# Fitting a nanobody to a MADS-box protein

How does one binder cover a surface that is partly greasy, partly charged and partly bare backbone? That is the problem at this site on a MADS-box domain-containing protein from Erythranthe guttata, where a helix lies beside a strand. All structures and outcomes here come from computation, not experiment.

Target: MGRVKLQIKKIENTTNRQVTFSKRRNGLIKKAYELSVLCDVDVALLMFSPSGRVSIFSGNSSIEEIMARYVNLPEHERGR

Starting nanobody: EVQLVESGGGLVEAGGSLRLSCVASGLTSFLKGMAWFRQVPGQEREFVSHIIKIDGSTYYADSVKGRFTISRDNAKNAMYLQMNELKPDDTAVYYCAAALVYTPDGRLPDDYQFWGQGTQVTVSS

The two are predicted to dock like this:
Amino acid sequence: MGRVKLQIKKIENTTNRQVTFSKRRNGLIKKAYELSVLCDVDVALLMFSPSGRVSIFSGNSSIEEIMARYVNLPEHERGR
Amino acid sequence: EVQLVESGGGLVEAGGSLRLSCVASGLTSFLKGMAWFRQVPGQEREFVSHIIKIDGSTYYADSVKGRFTISRDNAKNAMYLQMNELKPDDTAVYYCAAALVYTPDGRLPDDYQFWGQGTQVTVSS
Repeated sequence: MGRVKLQIKKIENTTNRQVTFSKRRNGLIKKAYELSVLCDVDVALLMFSPSGRVSIFSGNSSIEEIMARYVNLPEHERGR
Repeated sequence: EVQLVESGGGLVEAGGSLRLSCVASGLTSFLKGMAWFRQVPGQEREFVSHIIKIDGSTYYADSVKGRFTISRDNAKNAMYLQMNELKPDDTAVYYCAAALVYTPDGRLPDDYQFWGQGTQVTVSS
């Protein structure tokens, strides 16, 4: 309903940083899932928490398959 | 659009056994793991056990290790919790949870995106 606009800067309190990361990570995962399903697109997420915990999302394609697709793009499309 | 339905809860005497089931339906191909949590009124959900889909690895809270066994039937999209040597302290609502992400240390509720409605387990002394 209502929201407090969070200033976009590093959160110094470690507990608050972990709480914010967990909530925003969960939202990001749900959006990635929605994109993968609704649009039938490859999405991969790789995240490490402030404490170093890993989270890996991929839809129907594995993260390895998605990375291979990137590597096989024409050179001008792979960015610099 | 993943639905989780728990069953198998009930009343049992201390020292007894129960087997909980959780069936997942909907878009389950995206799931990377499943877990059991439990909750006593007025307390936060407590991790019990989880199983990772990729390799079948299982993990347990210290309080249930050696007494509880998590397992999975991939063909049925079902997960089970065999609970032996039940104690009054095991009394709680047990929740099935499912994750869209691989997280090896998946002991936190925020590691899971889908939840069942819960099934009551009551252990009498």

Numbering is sequential along each chain, without an antibody scheme. Each variant is compared with the parent sequence, the best design up to that point.

## 1. L100R, D105N and D111S

Could these CDR3 substitutions weaken the interaction with the target? Yes, they are predicted to weaken it greatly, and the parent sequence stays.

In the parent, L100 rests against target I29, Y33 and F57, while D105 pairs with target R53, and D111 with R25 and R53. The variant cannot be placed reliably, so its contacts are unknown. Putting a charge on a hydrophobic patch and removing acids beside arginines could both hurt.

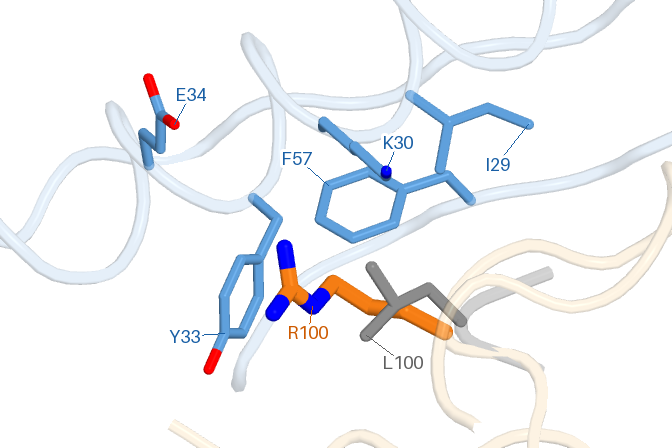
L100R, overlaid on the earlier pose, near target I29, Y33 and F57, with the old side chain gray, the new one orange and the target blue. Each close-up shows one of several predicted models, with close polar atoms joined by dashes; a bond that most other predictions lack is treated as absent in the text.

## 2. V101S

Is V101S bad news for binding? No, the prediction is good news, and this becomes the parent sequence.

In CDR3, valine touches target I29, S55, I56 and F57, whereas serine keeps just F57. Binder D110 gains a salt bridge to target K23, although its backbone bond to R25 disappears, as does the bond from binder T103 to target V54. Perhaps a smaller residue lets the loop settle more comfortably.

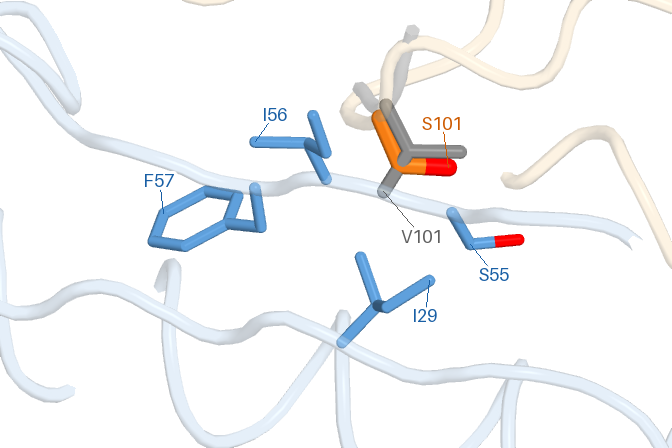
V101S beside target I29, S55, I56 and F57.

## 3. F30H

Would the F30H variant lose its grip? Yes, its modelled grip loosens, so F30 stays.

This CDR1 phenylalanine lies across target Y33, S36, V37, F57 and G59. Histidine keeps Y33 and G59 and hydrogen-bonds to N60, but gives up the rest, and binder L27 leaves V37. The new bond apparently cannot repay the lost hydrophobic cover.

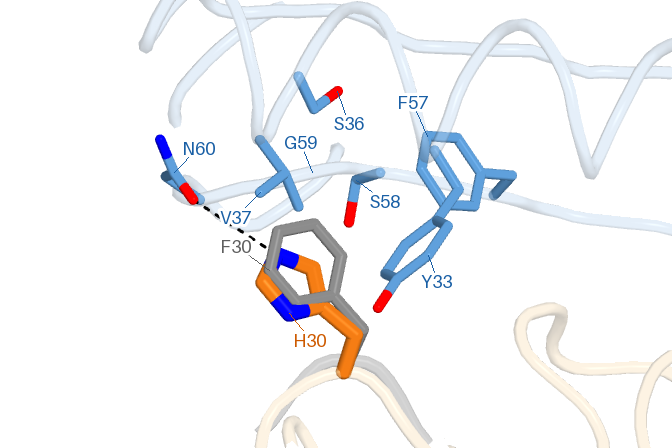
F30H among target Y33, S36, V37, F57, G59 and N60.

## 4. F30G, I52S and S57K

Could this combination weaken the interaction? Yes, the model suggests so, and it is set aside.

Glycine replaces the ring's broad contact with a backbone hydrogen bond to target Y33. Binder L27 again leaves V37, and binder L100 trades F57 for K30. The CDR2 positions, 52 and 57, make no lasting target contact before or after, so the missing ring is the likeliest cause, though it is not isolated.

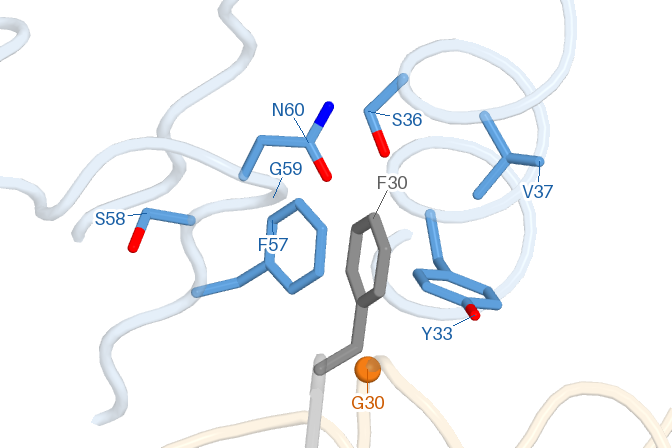
F30G near target Y33, V37 and F57.

## 5. P104Q and Y112F

Are P104Q and Y112F bad news for binding? No, they are computed to help, and both are carried forward.

In CDR3, proline only leans on target V54. Glutamine also touches R53 and hydrogen-bonds to the V54 backbone, including a backbone-to-backbone bond. Unlike proline, it has a backbone NH to offer a strand edge, which may explain the gain. Binder Y102 stops packing against target I56, and position 112 merely grazes target N26 with either ring.

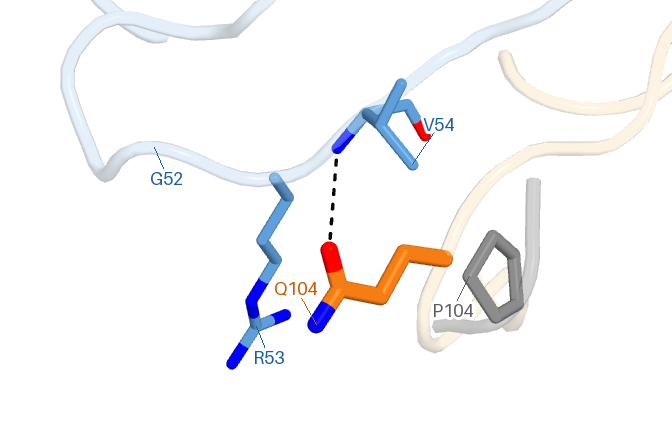
P104Q alongside target G52, R53 and V54.

## 6. T103D

Would the T103D variant lose its grip? Yes, the predicted grip is far looser, and threonine remains.

This CDR3 threonine hydrogen-bonds to target S55. Aspartate instead rests on V54 and finds no salt bridge, despite the arginines nearby. Binder S101 also leaves target I29 and F57, and binder Q104 leaves R53. An unpaired charge seems to disturb this stretch of the loop.

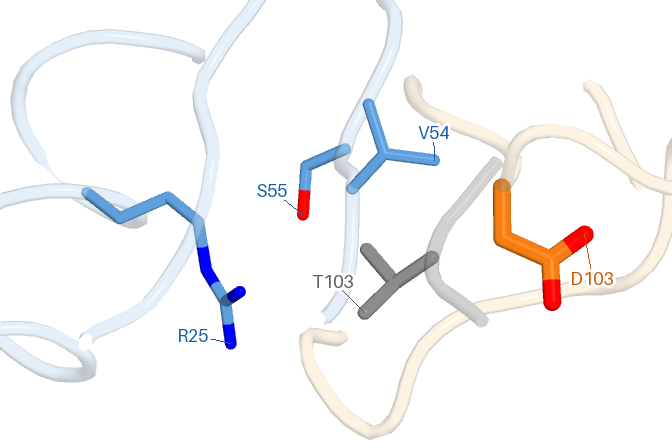
T103D near target R25, V54 and S55.

## 7. K32R and T103R

Could these arginines weaken the interaction? Yes, a large weakening is expected, and neither is kept.

In CDR1, R32 preserves lysine's bond to the target S58 backbone and adds one to G59. R103 still bonds to S55, but brings positive charge close to target R25 and R53, and binder Q104 loses its backbone pairing with V54. Repulsion and bulk at 103 are the likelier culprits, and keeping the S55 bond is evidently not enough.

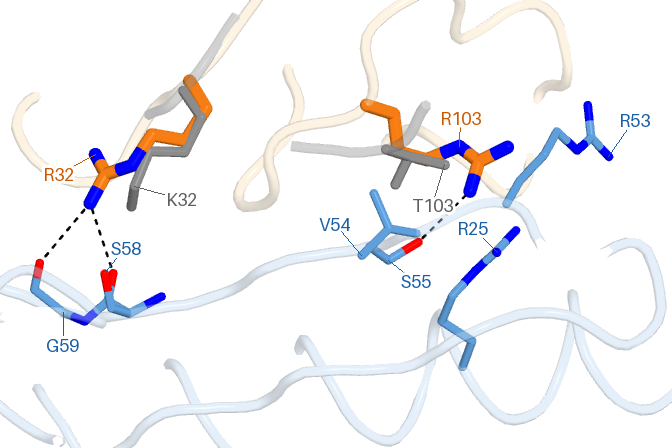
T103R and K32R with target R25, R53, S55, S58 and G59.

## 8. L27E, L100V and D111Q

Is this trio bad news for binding? Yes, very bad news by prediction, so the parent sequence stands.

In CDR1, E27 retains leucine's contact with target V37 and adds a backbone bond to Y33. The shorter V100 keeps Y33 and F57 but misses I29, and neutral Q111 only brushes R25, where aspartate makes a salt bridge. Either loss could matter, as could the new charge beside V37.

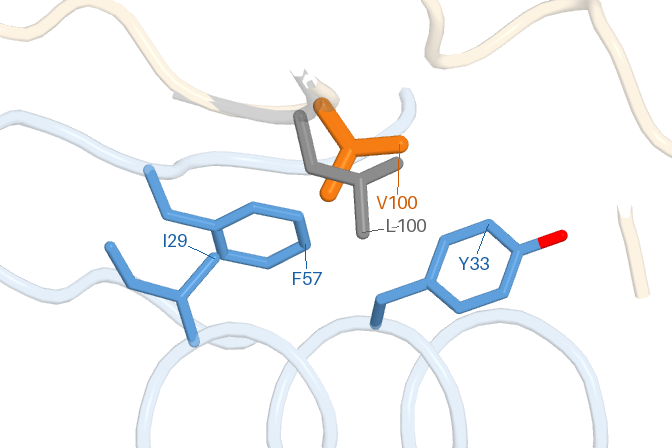
L100V against target I29, Y33 and F57.

## 9. F30Y, S101A and G106A

Would this variant lose its grip? No, its computed grip tightens, and it becomes the parent sequence.

Tyrosine covers the same target residues as the parent's phenylalanine, from Y33 and V37 across to N60. Alanine at 101 touches I29 and F57, as serine does in the parent, and CDR3 position 106 has no steady contact either way. The contacts do not explain the gain, although a methyl group plausibly suits those nonpolar neighbours better than a hydroxyl.

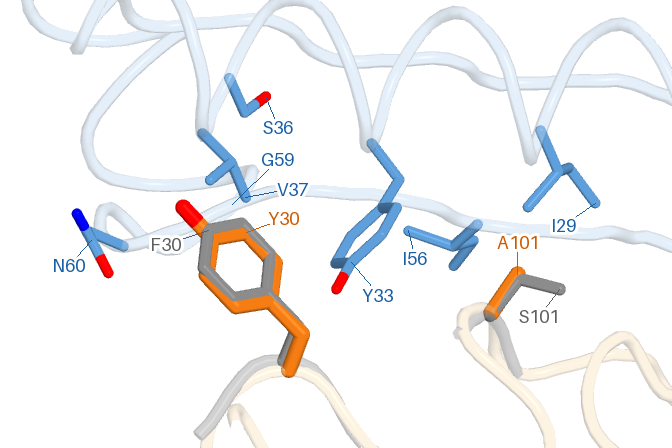
F30Y and S101A near target I29, Y33, V37 and N60.

## 10. L100F and L108V

Could L100F with L108V weaken the interaction? Yes, the model expects it to, and both leucines stay.

F100 holds target Y33 but loses I29 and F57, so a rigid ring may fit here less well than leucine. Further along CDR3, V108 gives up a faint touch on target S22. Binder D111 gains a salt bridge to R53, which does not rescue the variant.

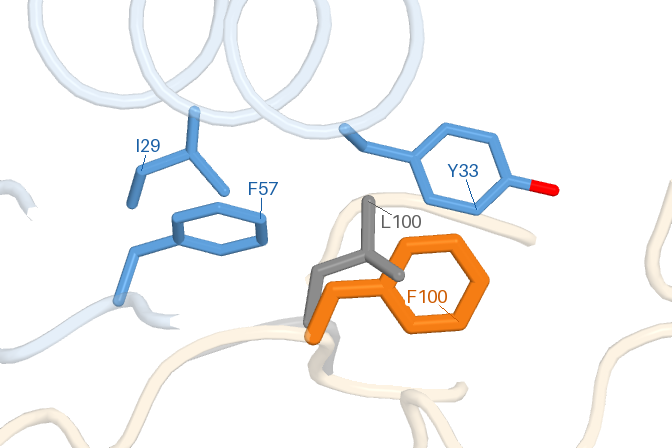
L100F beside target I29, Y33 and F57.

## 11. Y30L, L100V and D111Q

Are these substitutions bad news for binding? Yes, the predicted loss is large, and they are dropped.

L30 reaches target Y33, G59 and N60, but not S36, V37 or F57. As in variant 8, V100 misses I29 and Q111 forfeits the R25 salt bridge. The recurrence casts suspicion on that pair without separating their effects.

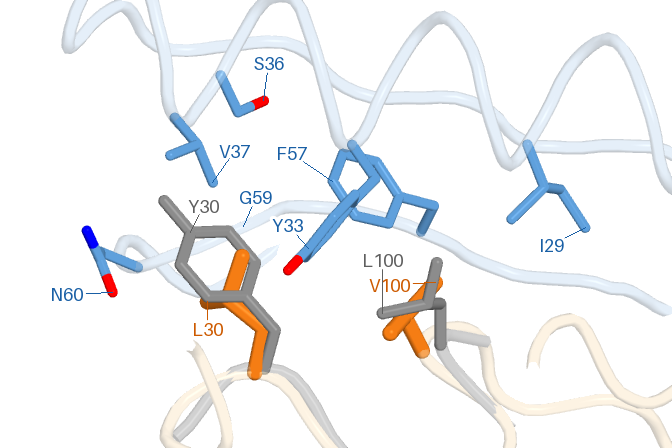
Y30L and L100V with target I29, Y33, V37 and F57.

## 12. D110E

Would the D110E variant lose its grip? No, its modelled grip is about the same, and the parent sequence is retained.

Both acids sit against target S22 and K23. This part of CDR3 seems to have room for the extra methylene, but gains nothing from it.

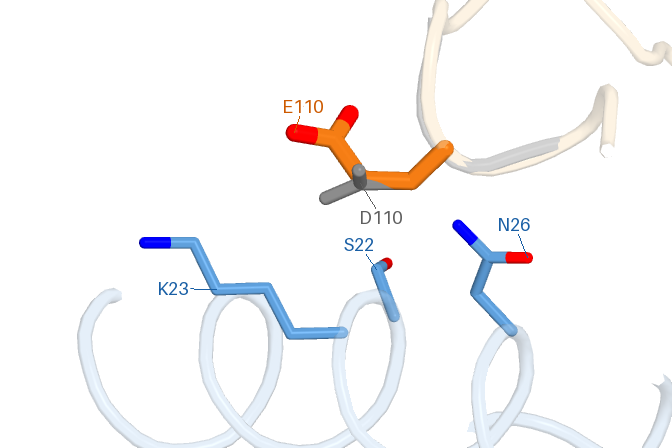
D110E near target S22, K23 and N26.

## 13. Y30F, A101I and Q104P

Could this set weaken the interaction? Yes, severely according to the prediction, so it is not adopted.

F30 loses only target N60. I101 adds R25 and I56 to alanine's contacts, while P104 gives up R53 and glutamine's hydrogen bonds to V54, though binder T103 regains a bond there. The result agrees with variants 2 and 5: bulk at 101 and proline at 104 are probably unhelpful, even when the bulk touches more of the target.

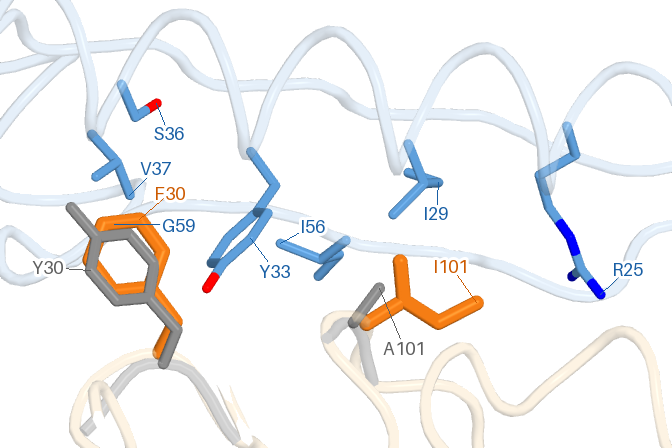
Y30F and A101I among target R25, I29, Y33, V37 and I56.

## 14. L27S, Y30M and T103N

Is this combination bad news for binding? Yes, it is computed to be far worse, and the parent sequence stays.

S27 scarcely reaches target Y33 and loses V37, while M30 gives up S36, F57 and N60. N103 lacks threonine's bond to S55, and binder Q104 loses its hydrogen bonds to V54. With both CDR1 and CDR3 affected, no single substitution can take the blame.

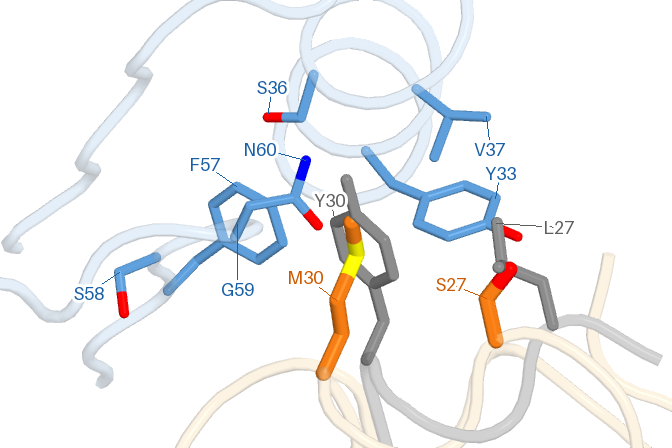
Y30M and L27S near target Y33, S36, V37 and F57.

## 15. Y30R and Q113N

Would this variant lose its grip? Yes, a looser grip is predicted, and neither substitution is kept.

R30 stays on target Y33 and hydrogen-bonds to S36 and N60, but abandons V37, F57 and G59. In CDR3, Q113 bonds to target N26 and lies against I29 and K30, whereas the shorter asparagine only skims N26 and I29. New backbone bonds from binder D110 and F112 to N26 apparently do not compensate.

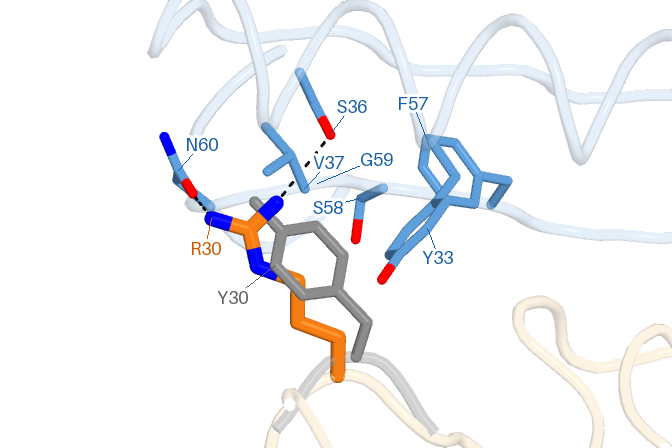
Y30R with target Y33, S36, V37 and N60.

## 16. Y30N

Could Y30N weaken the interaction? Yes, it likely does in the model, so tyrosine stays.

Asparagine keeps only target Y33, and binder F114 loses its own contact with that residue. A small polar side chain seems unable to span the patch that the ring covers.

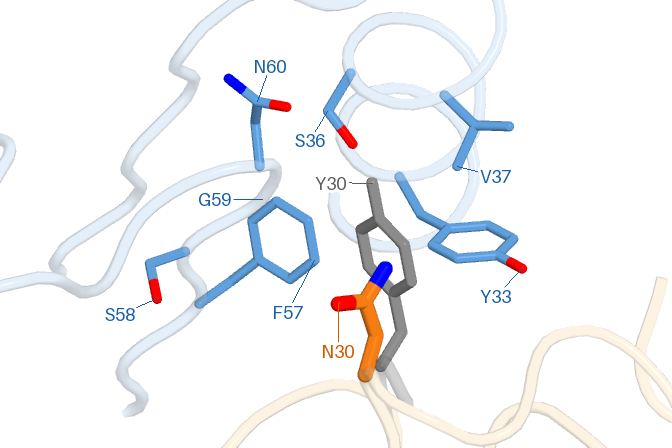
Y30N near target Y33, V37, F57 and N60.

## What does this target want from a binder?

The best design is variant 9, which carries F30Y, V101A, P104Q, G106A and Y112F. It has a confidently modelled interface and is predicted to bind far better than the start.

Final nanobody: EVQLVESGGGLVEAGGSLRLSCVASGLTSYLKGMAWFRQVPGQEREFVSHIIKIDGSTYYADSVKGRFTISRDNAKNAMYLQMNELKPDDTAVYYCAAALAYTQDARLPDDFQFWGQGTQVTVSS

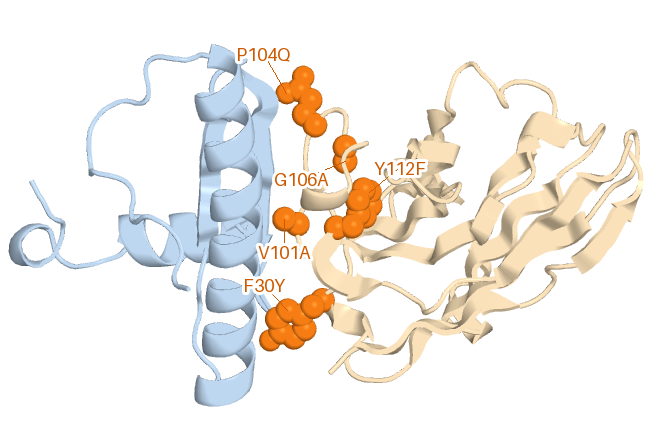
The whole final complex, with the target pale blue, the binder pale orange and the side chains that differ from the start as orange spheres.

On the hydrophobic patch formed by target I29, Y33, V37 and F57, the predictions favor tyrosine or phenylalanine at binder position 30, leucine at 100 and a small residue at 101, supported by L27 and F114. Along the target strand, they favor threonine at 103 for S55 and glutamine at 104 for V54, while binder Y102 and K32 bond to the backbone of I56 and S58. At the polar end of the helix, they favor keeping binder D111 opposite R25 and Q113 opposite N26, with either acid at 110.

The predictions argue against small or strongly polar replacements for the ring at 30, bulk at 101, either charge at 103 and proline at 104. The evidence is firmest at 30, 101, 103 and 110, where substitutions are tried alone, and elsewhere rests on combined changes and modelled contacts.